# Antibody Fv substitutions at a Pirellulaceae core-binding domain

A loop tryptophan, flanked by helices rich in charged side chains, marks this site on the core-binding (CB) domain-containing protein from Pirellulaceae. All structures and binding changes described here are computational predictions, not experimental observations.

Target sequence: MPTSLESLVTKYLRSGNPAQRTREEYLTTLRKWSRWDGAVPLEELGRKEIREFLDWVHEDAATRQGTNPGRTANKIRSHLRAALSWA

Starting Fv: VH: QVQLQQSGAELVKPGASVKLSCTPSGFTFTDHFYQWVKQRPEQGLEWIGRIFPRFNRIKYDPKFQGKATITADTSSNTAYLQLSSLTSEDTAVYYCASLLKIPDSDYRYEYWGQGTTVTVSS VL: DIEMTQSPSSLGVSVGEKVTMSCKSSQNLNDVDGKLTGLAWYQQKPGQSPKLLIYWASTRASGVPDRFTGTGSGTDFTLTISSVKAEDLAVYYCQQFYTSVSTFGAGTKLELK

Structure prediction before any mutation:
């Protein structure tokens, strides 16, 4: 049983055997999380923590030319939802 | 010019409380995490905890739960460390360090204050 | 919690000498793809605040001379100073920032022989 978000996503990706591009997109999501809060036990991961992370990513993307902050945040949310639902 | 200005030295009695401050200049207060680090005389560094003021998101080392309270005030752009029920073991230098968090960068922008000496004496 | 063990606790050196010091973690600090290792090294000179030298195990912070090299991954890490200068006499700390609750090692003190 995975104990952290990082181990959960890793096991999820192995179970689905996705294309390389999809795998890299999930790894990008994990690196952003790592930059924010590091590895975190799954029992400490709730809707508030995920919302705060997504808001942080959205706000940063909004400061950049050529990005769509809503799309960026929605993609990351979909990665987290998929992995968490699989568990 | 980036600086973290910490409050002045404290001489306090056992059982009292003290509140230390850390005020940055040269960057936006809410873009940084603020960490607190304890160093007893001739001892190593101990991580106490940190706060991300934008979301009031706080983490503590379990050893400091009940001893330390970390807060931030976005109206004064100041991070605080409160230490309660002081004993001689709390005599130390307390450092504030900020870390700029950028989702798309591996680069680490980290700044340290000058430290605040707390002396607990009977 | 993740324990960080540094060795040796102190090390006597001469100017110009190559030195290495060790940091070991009780848990693997690598991120999922092995590219982001949550390990930093700090230098603290007497009477001064700590200064970040190395982060992500091997990346030098801005302004840090290239004589400082961090290596290692997983649980075993090394800081190397290729040719010690007098200004390098300090205590060196490793720190894991792999989890949201960070931990420092006890330090390695670098002293003149």
């Amino acid at each position: 049983m995975p104990t952290s978000l990082e181990s959960l996503v890793t096991k999820y990706l192995r179970s689905g055997n996705p294309a390389q591009r999809t795998r890299e997109e999930y790894l990008t999501t994990l690196r952003k999380w790592s930059r924010w809060d590091g590895a975190v036990p799954l029992e400490e991961l709730g809707r508030k923590e995920i919302r705060e992370f997504l808001d942080w990513v959205h706000e940063d993307a909004a400061t950049r030319q050529g990005t769509n902050p809503g799309r960026t945040a929605n993609k990351i949310r979909s990665h987290l939802r998929a992995a968490l639902s699989w568990a | 010019q980036v600086q973290l200005q910490q409050s002045g030295a404290e001489l306090v009695k056992p059982g009292a409380s003290v509140k230390l401050s850390c005020t940055p200049s040269g960057f936006t207060f809410t873009d940084h995490f603020y960490q607190w680090v304890k160093q007893r005389p001739e001892q190593g560094l101990e991580w106490i905890g940190r706060i991300f003021p934008r979301f009031n998101r706080i983490k503590y080392d379990p050893k400091f739960q009940g001893k330390a309270t970390i807060t931030a005030d976005t109206s004064s752009n100041t991070a605080y460390l409160q230490l309660s029920s002081l004993t001689s073991e709390d005599t130390a230098v307390y450092y504030c360090a900020s870390l700029l968090k950028i989702p798309d960068s591996d680069y680490r922008y980290e700044y340290w204050g000058q430290g605040t000496t707390v002396t607990v004496s009977s | 919690d993740i324990e960080m063990t540094q060795s040796p606790s102190s090390l006597g050196v001469s100017v110009g000498e190559k030195v290495t010091m060790s940091c070991k973690s009780s848990q693997n600090l690598n991120d999922v793809d092995g590219k982001l290792t949550g390990l930093a090294w700090y230098q603290q000179k007497p009477g001064q605040s700590p200064k970040l030298l190395i982060y992500w195990a091997s990346t030098r912070a801005s302004g840090v001379p290239d004589r400082f090299t961090g290596t290692g991954s997983g649980t075993d890490f090394t800081l190397t100073i290729s040719s010690v200068k007098a200004e390098d006499l300090a205590v060196y700390y490793c720190q894991q920032f792999y989890t949201s609750v960070s931990t420092f090692g006890a330090g390695t003190k670098l002293e003149l022989k």

Numbering is sequential along each chain. Antibody residues are labelled VH or VL, and all others belong to the target.

In the starting design, VH Phe33, VH Phe52 and VH Arg57 surround that tryptophan, Trp36, while VH Arg50 pairs with Asp37. CDR-H3 reaches Arg35, Trp56 and Asp60, and the VL loops lie near Arg31 and Ala39. Each variant is built on the running best and compared with it.

## 1. VL p.Asp33Ser

With VL p.Asp33Ser in CDR-L1, predicted affinity increases, and the variant becomes the running best. The aspartate forms a salt bridge with Arg31, whereas serine simply rests against it. VL Trp56 also gains contact with Arg35, so improved packing nearby may outweigh the lost charge pair.

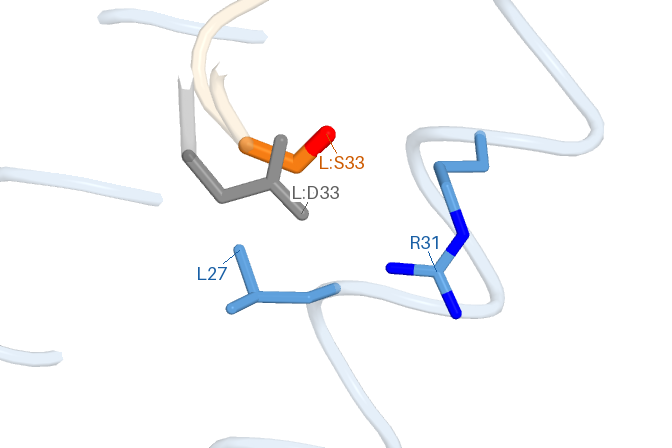
VL p.Asp33Ser, with the old side chain in gray, the new one in orange and target Leu27 and Arg31 in blue. Only one of the repeated predictions is pictured each time, with dashes for its possible hydrogen bonds; the text follows the consensus of the predictions, so the two can differ.

## 2. VH p.Asp104Ser and VL p.Ser100Thr

Combining VH p.Asp104Ser in CDR-H3 with VL p.Ser100Thr in CDR-L3 decreases predicted affinity. At VH 104, salt bridges to Lys32 and Arg64 give way to hydrogen bonds with Asp60 and Arg64. VL Thr100 touches Asp37 but lacks serine's backbone hydrogen bond to it. Either substitution could be responsible, and neither is kept.

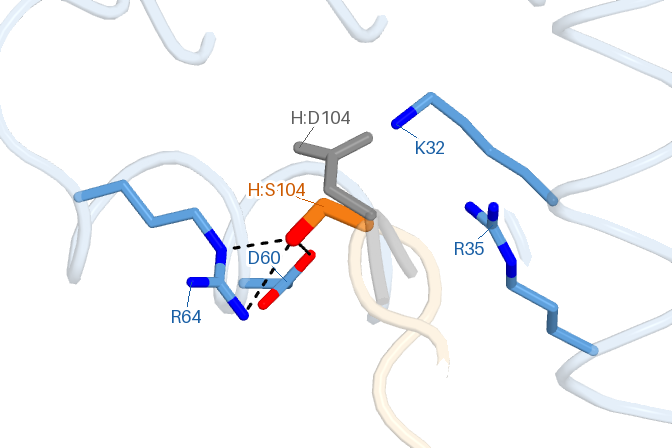
VH p.Asp104Ser with target Lys32, Arg35, Asp60 and Arg64.

## 3. VL p.Ser100Asn

VL p.Ser100Asn leaves predicted affinity about the same and is not retained. Asparagine lies against Asp37 and hydrogen-bonds to Glu44, but the backbone bond to Asp37 disappears, as does the contact between VL Trp56 and Arg35. Gains and losses may cancel.

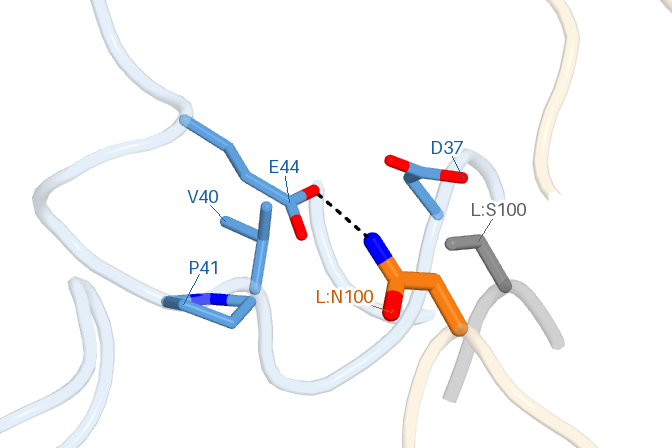
VL p.Ser100Asn beside target Asp37, Val40, Pro41 and Glu44.

## 4. VH p.Arg57Ser and VH p.Asp104Tyr

When VH p.Arg57Ser in CDR-H2 accompanies VH p.Asp104Tyr, predicted affinity decreases sharply, and both are discarded. The arginine pairs with Asp37 and Glu52, and the aspartate with Lys32 and Arg64. The variant cannot be placed reliably on the target, so its contacts are unknown. Losing both charges is a plausible cause, though their shares cannot be separated.

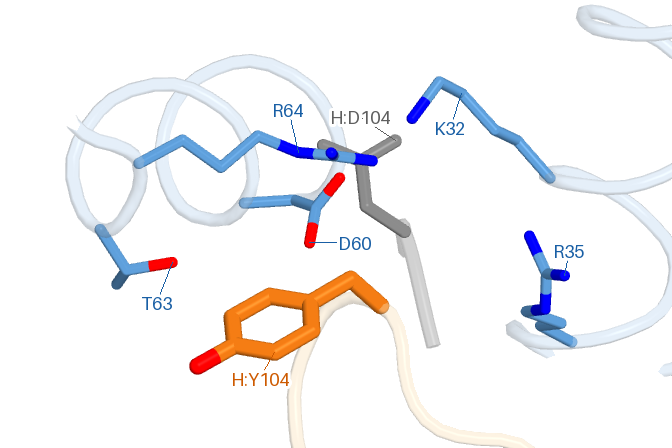
VH p.Asp104Tyr near target Lys32, Arg35, Asp60 and Arg64.

## 5. VH p.Pro103Ile

VH p.Pro103Ile in CDR-H3 decreases predicted affinity, so proline stays. Isoleucine preserves the contacts with Arg35, Trp56, Val57 and Asp60 and adds Lys32 and Phe53, so its own contacts do not explain the decline. Proline may help hold the loop in shape. Elsewhere, VL Trp56 leaves Arg35 and VL Ser100 loses its backbone bond to Asp37.

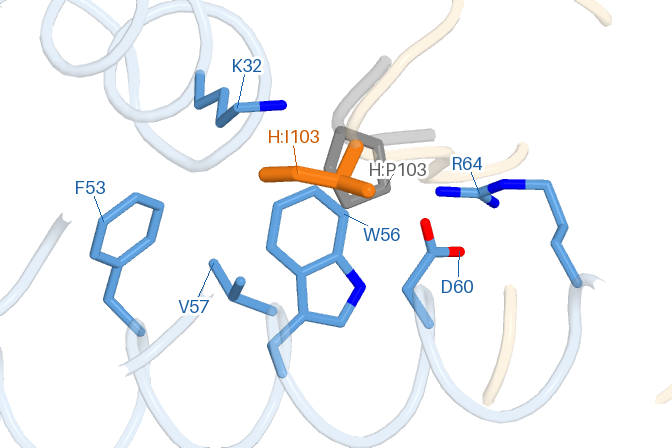
VH p.Pro103Ile among target Lys32, Phe53, Trp56, Val57 and Asp60.

## 6. VH p.Ile102Arg

VH p.Ile102Arg in CDR-H3 increases predicted affinity and joins the running best. Isoleucine only grazes the target, while arginine forms a salt bridge with Asp60. Neighbouring VH Lys101 also gains packing and a hydrogen bond with Arg35. A long, positive side chain appears to exploit an acidic group that isoleucine cannot.

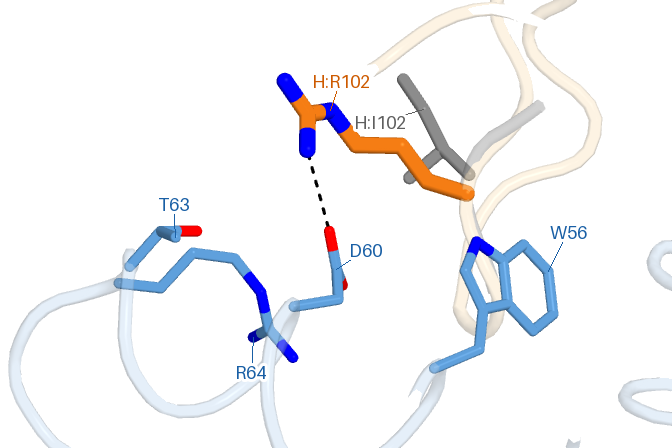
VH p.Ile102Arg with target Trp56, Asp60, Thr63 and Arg64.

## 7. VL p.Thr99Val

After VL p.Thr99Val in CDR-L3, predicted affinity is essentially unchanged, and threonine remains. Threonine skims Asp37 and Ala39. The similarly sized, nonpolar valine settles against Ala39, but VL Ser100 stops packing against Asp37, perhaps an even trade.

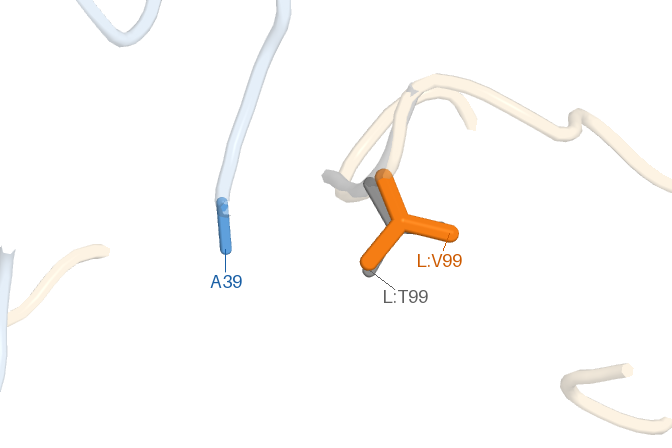
VL p.Thr99Val beside target Ala39.

## 8. VL p.Tyr98His

VL p.Tyr98His in CDR-L3 holds predicted affinity roughly level and is not carried forward. Histidine keeps the packing and backbone hydrogen bond with Ala39 but lacks tyrosine's hydrogen bond to Glu6. That suggests the Glu6 bond contributes little.

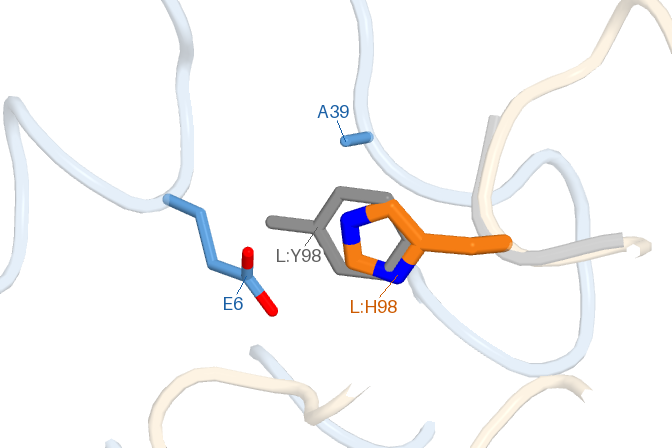
VL p.Tyr98His with target Glu6 and Ala39.

## 9. VL p.Thr99Ile

With VL p.Thr99Ile, predicted affinity stays about the same, and the running best stands. Like valine, isoleucine meets Ala39 more fully than threonine does, while VL Ser100 loses its hold on Asp37. Extra hydrophobic bulk seems to offer no net benefit here.

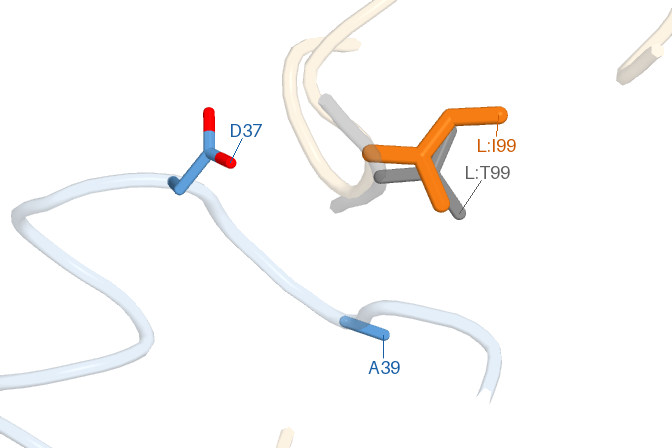
VL p.Thr99Ile near target Asp37 and Ala39.

## 10. VH p.Arg102Glu

VH p.Arg102Glu causes a large decrease in predicted affinity, so arginine is retained. Charge reversal removes the partner of Asp60, and no dependable model of the complex emerges. Repulsion from Asp60 is a reasonable inference, consistent with arginine also outperforming neutral isoleucine.

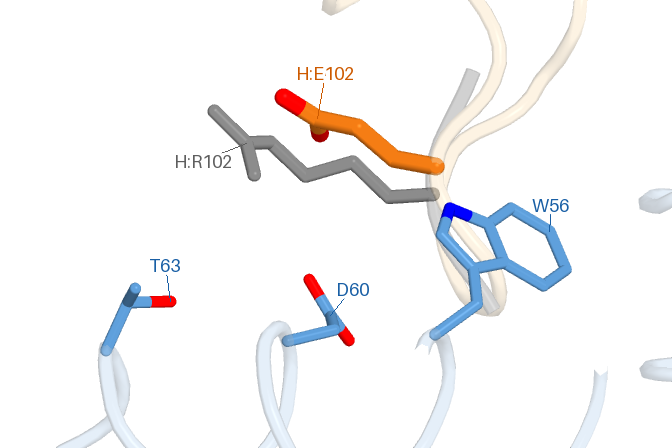
VH p.Arg102Glu with target Trp56, Asp60 and Thr63.

## 11. VH p.Phe55Arg

With VH p.Phe55Arg in CDR-H2, predicted affinity decreases, and the substitution is dropped. Phenylalanine lies against Trp36, Glu52, Asp55 and Trp56. Arginine gains salt bridges to Asp55 and Glu59 but leaves both tryptophans, suggesting that aromatic packing is worth more here than added charge pairs.

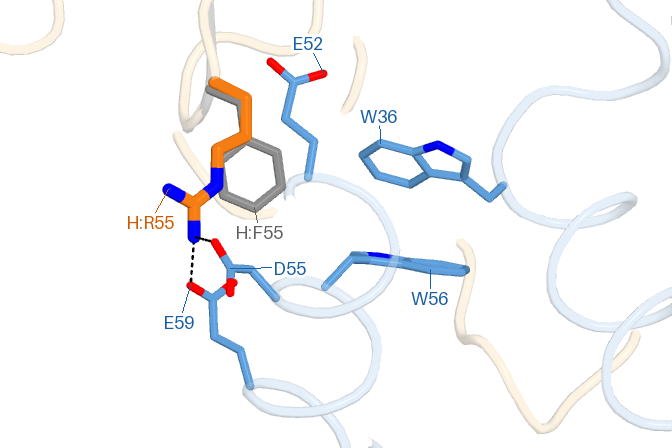
VH p.Phe55Arg among target Trp36, Glu52, Asp55, Trp56 and Glu59.

## 12. VH p.Arg57Met

VH p.Arg57Met decreases predicted affinity and is set aside. Methionine still covers Trp36 but cannot reproduce arginine's salt bridges with Asp37 and Glu52. The position apparently needs charge as well as length, which also fits the serine-containing variant 4.

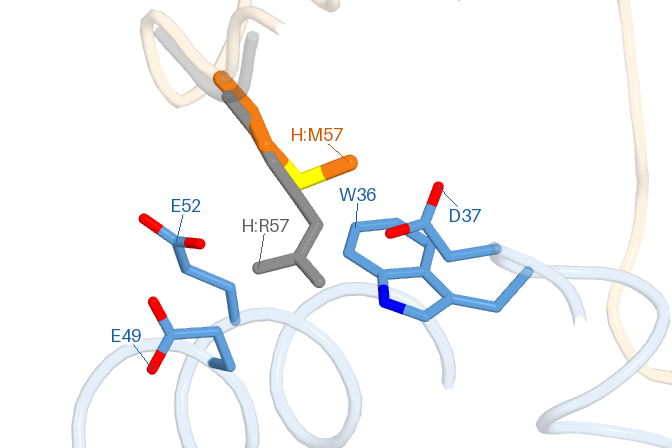
VH p.Arg57Met with target Trp36, Asp37, Glu49 and Glu52.

## 13. VL p.Val32Arg

VL p.Val32Arg in CDR-L1 makes little difference to predicted affinity, so valine stays. Valine touches Glu6 and Leu30, whereas arginine lies along Glu6 and Thr10 without forming a salt bridge. A new hydrogen bond from VL Asp31 to Ser34 may offset the lost backbone bond between VL Ser100 and Asp37.

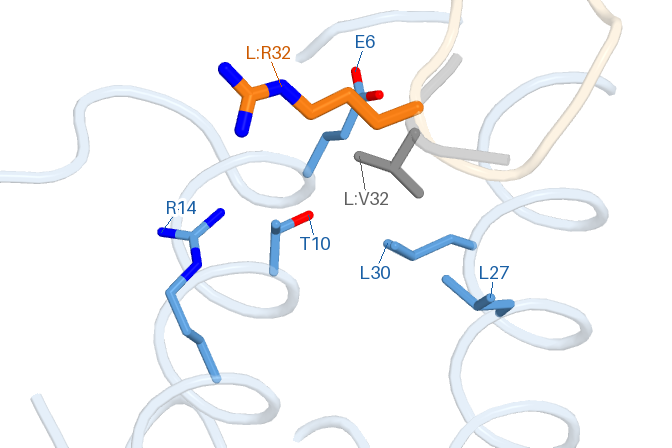
VL p.Val32Arg near target Glu6, Thr10 and Leu30.

## 14. VH p.Asp104Gly

VH p.Asp104Gly brings a decrease in predicted affinity and is not kept. Glycine's backbone hydrogen-bonds to Asp60, but the salt bridges with Lys32 and Arg64 vanish, along with some contacts elsewhere. As variants 2 and 4 also suggest, aspartate's charge seems valuable despite the like charge of nearby Asp60. Glycine may additionally loosen the loop.

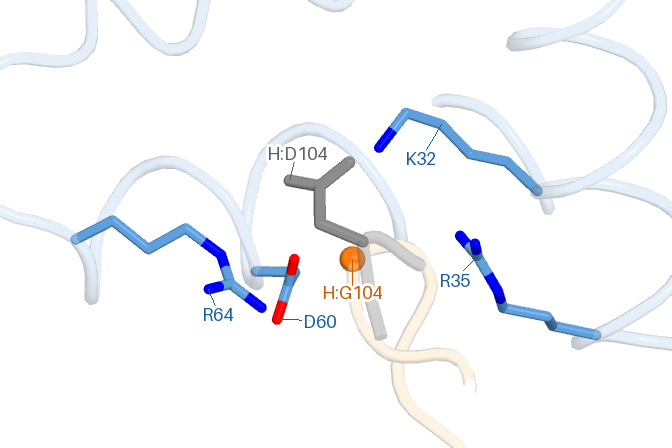
VH p.Asp104Gly with target Lys32, Arg35, Asp60 and Arg64.

## 15. VL p.Ser100Arg

With VL p.Ser100Arg, predicted affinity is about unchanged, and serine remains. Arginine gives up the backbone bond to Asp37, touches Val40 and forms salt bridges with Asp37, Glu44 and Glu49. These contacts alone would suggest a gain, but the cost of desolvating and ordering a long, charged side chain may absorb it.

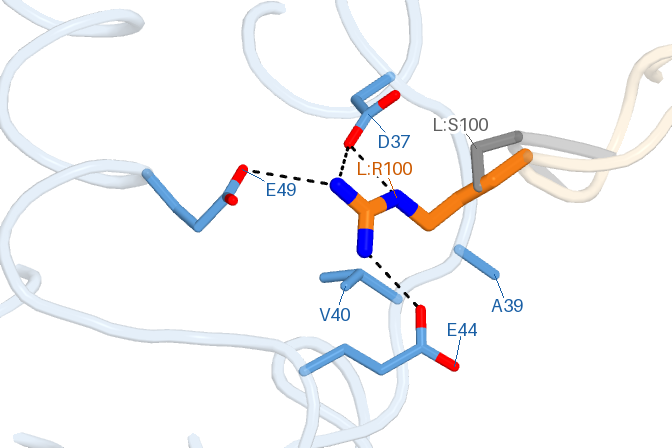
VL p.Ser100Arg among target Asp37, Val40, Glu44 and Glu49.

## 16. VH p.Arg108Ile and VL p.Asp31Gly

Together, VH p.Arg108Ile in CDR-H3 and VL p.Asp31Gly in CDR-L1 increase predicted affinity, and both are kept. Neither residue at VH 108 makes persistent contact with the target. VL Asp31 brushes Glu6, Arg31 and Ser34, and glycine brushes only Glu6.

Elsewhere, VH Arg57 gains a salt bridge with Glu49, VL Val32 meets Arg31, and VL Lys35 no longer sits near the like charge of Arg31. The pairing of VH Lys59 with Glu44 and the bond from VL Tyr98 to Glu6 are lost. The benefit is probably indirect and cannot be assigned to either substitution.

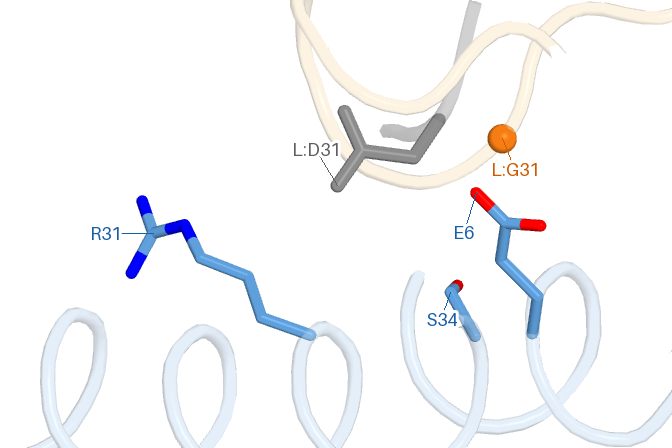
VL p.Asp31Gly beside target Glu6, Arg31 and Ser34.

## What this target wants from a binder

The best design overall is variant 16, carrying VH p.Ile102Arg, VH p.Arg108Ile, VL p.Asp31Gly and VL p.Asp33Ser. Its predicted affinity is far higher than that of the starting Fv, and its interface is modelled with moderate confidence.

Final Fv: VH: QVQLQQSGAELVKPGASVKLSCTPSGFTFTDHFYQWVKQRPEQGLEWIGRIFPRFNRIKYDPKFQGKATITADTSSNTAYLQLSSLTSEDTAVYYCASLLKRPDSDYIYEYWGQGTTVTVSS VL: DIEMTQSPSSLGVSVGEKVTMSCKSSQNLNGVSGKLTGLAWYQQKPGQSPKLLIYWASTRASGVPDRFTGTGSGTDFTLTISSVKAEDLAVYYCQQFYTSVSTFGAGTKLELK

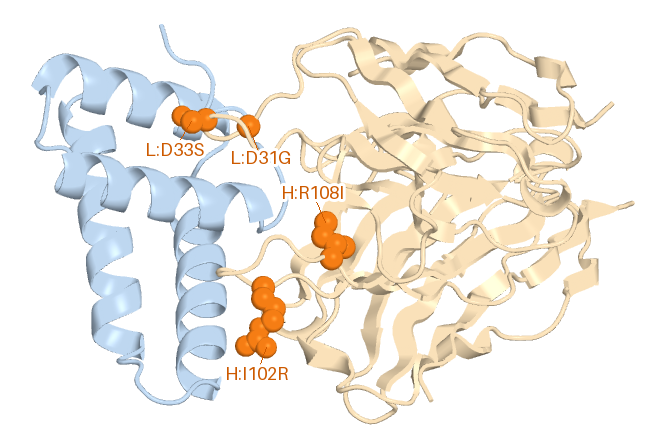
The final complex, with the target in pale blue, the Fv in pale orange and side chains that differ from the start as orange spheres.

The predictions favor an interface carried mainly by VH. Phenylalanines at VH 33, 52 and 55 cover the patch formed by Trp36 and Trp56, and proline suits VH 103. Matched charges surround this core: arginine at VH 57 for Asp37, Glu49 and Glu52, arginine at VH 102 for Asp60, and aspartate at VH 104 for Lys32 and Arg64.

In VL, small, neutral serine is favored over aspartate at position 33, while positions 32, 98, 99 and 100 tolerate the single substitutions tried without predicted gain. The changes to avoid are neutralizing or reversing the matched VH charges, replacing VH Pro103 with a bulkier residue, and trading tryptophan packing for extra salt bridges.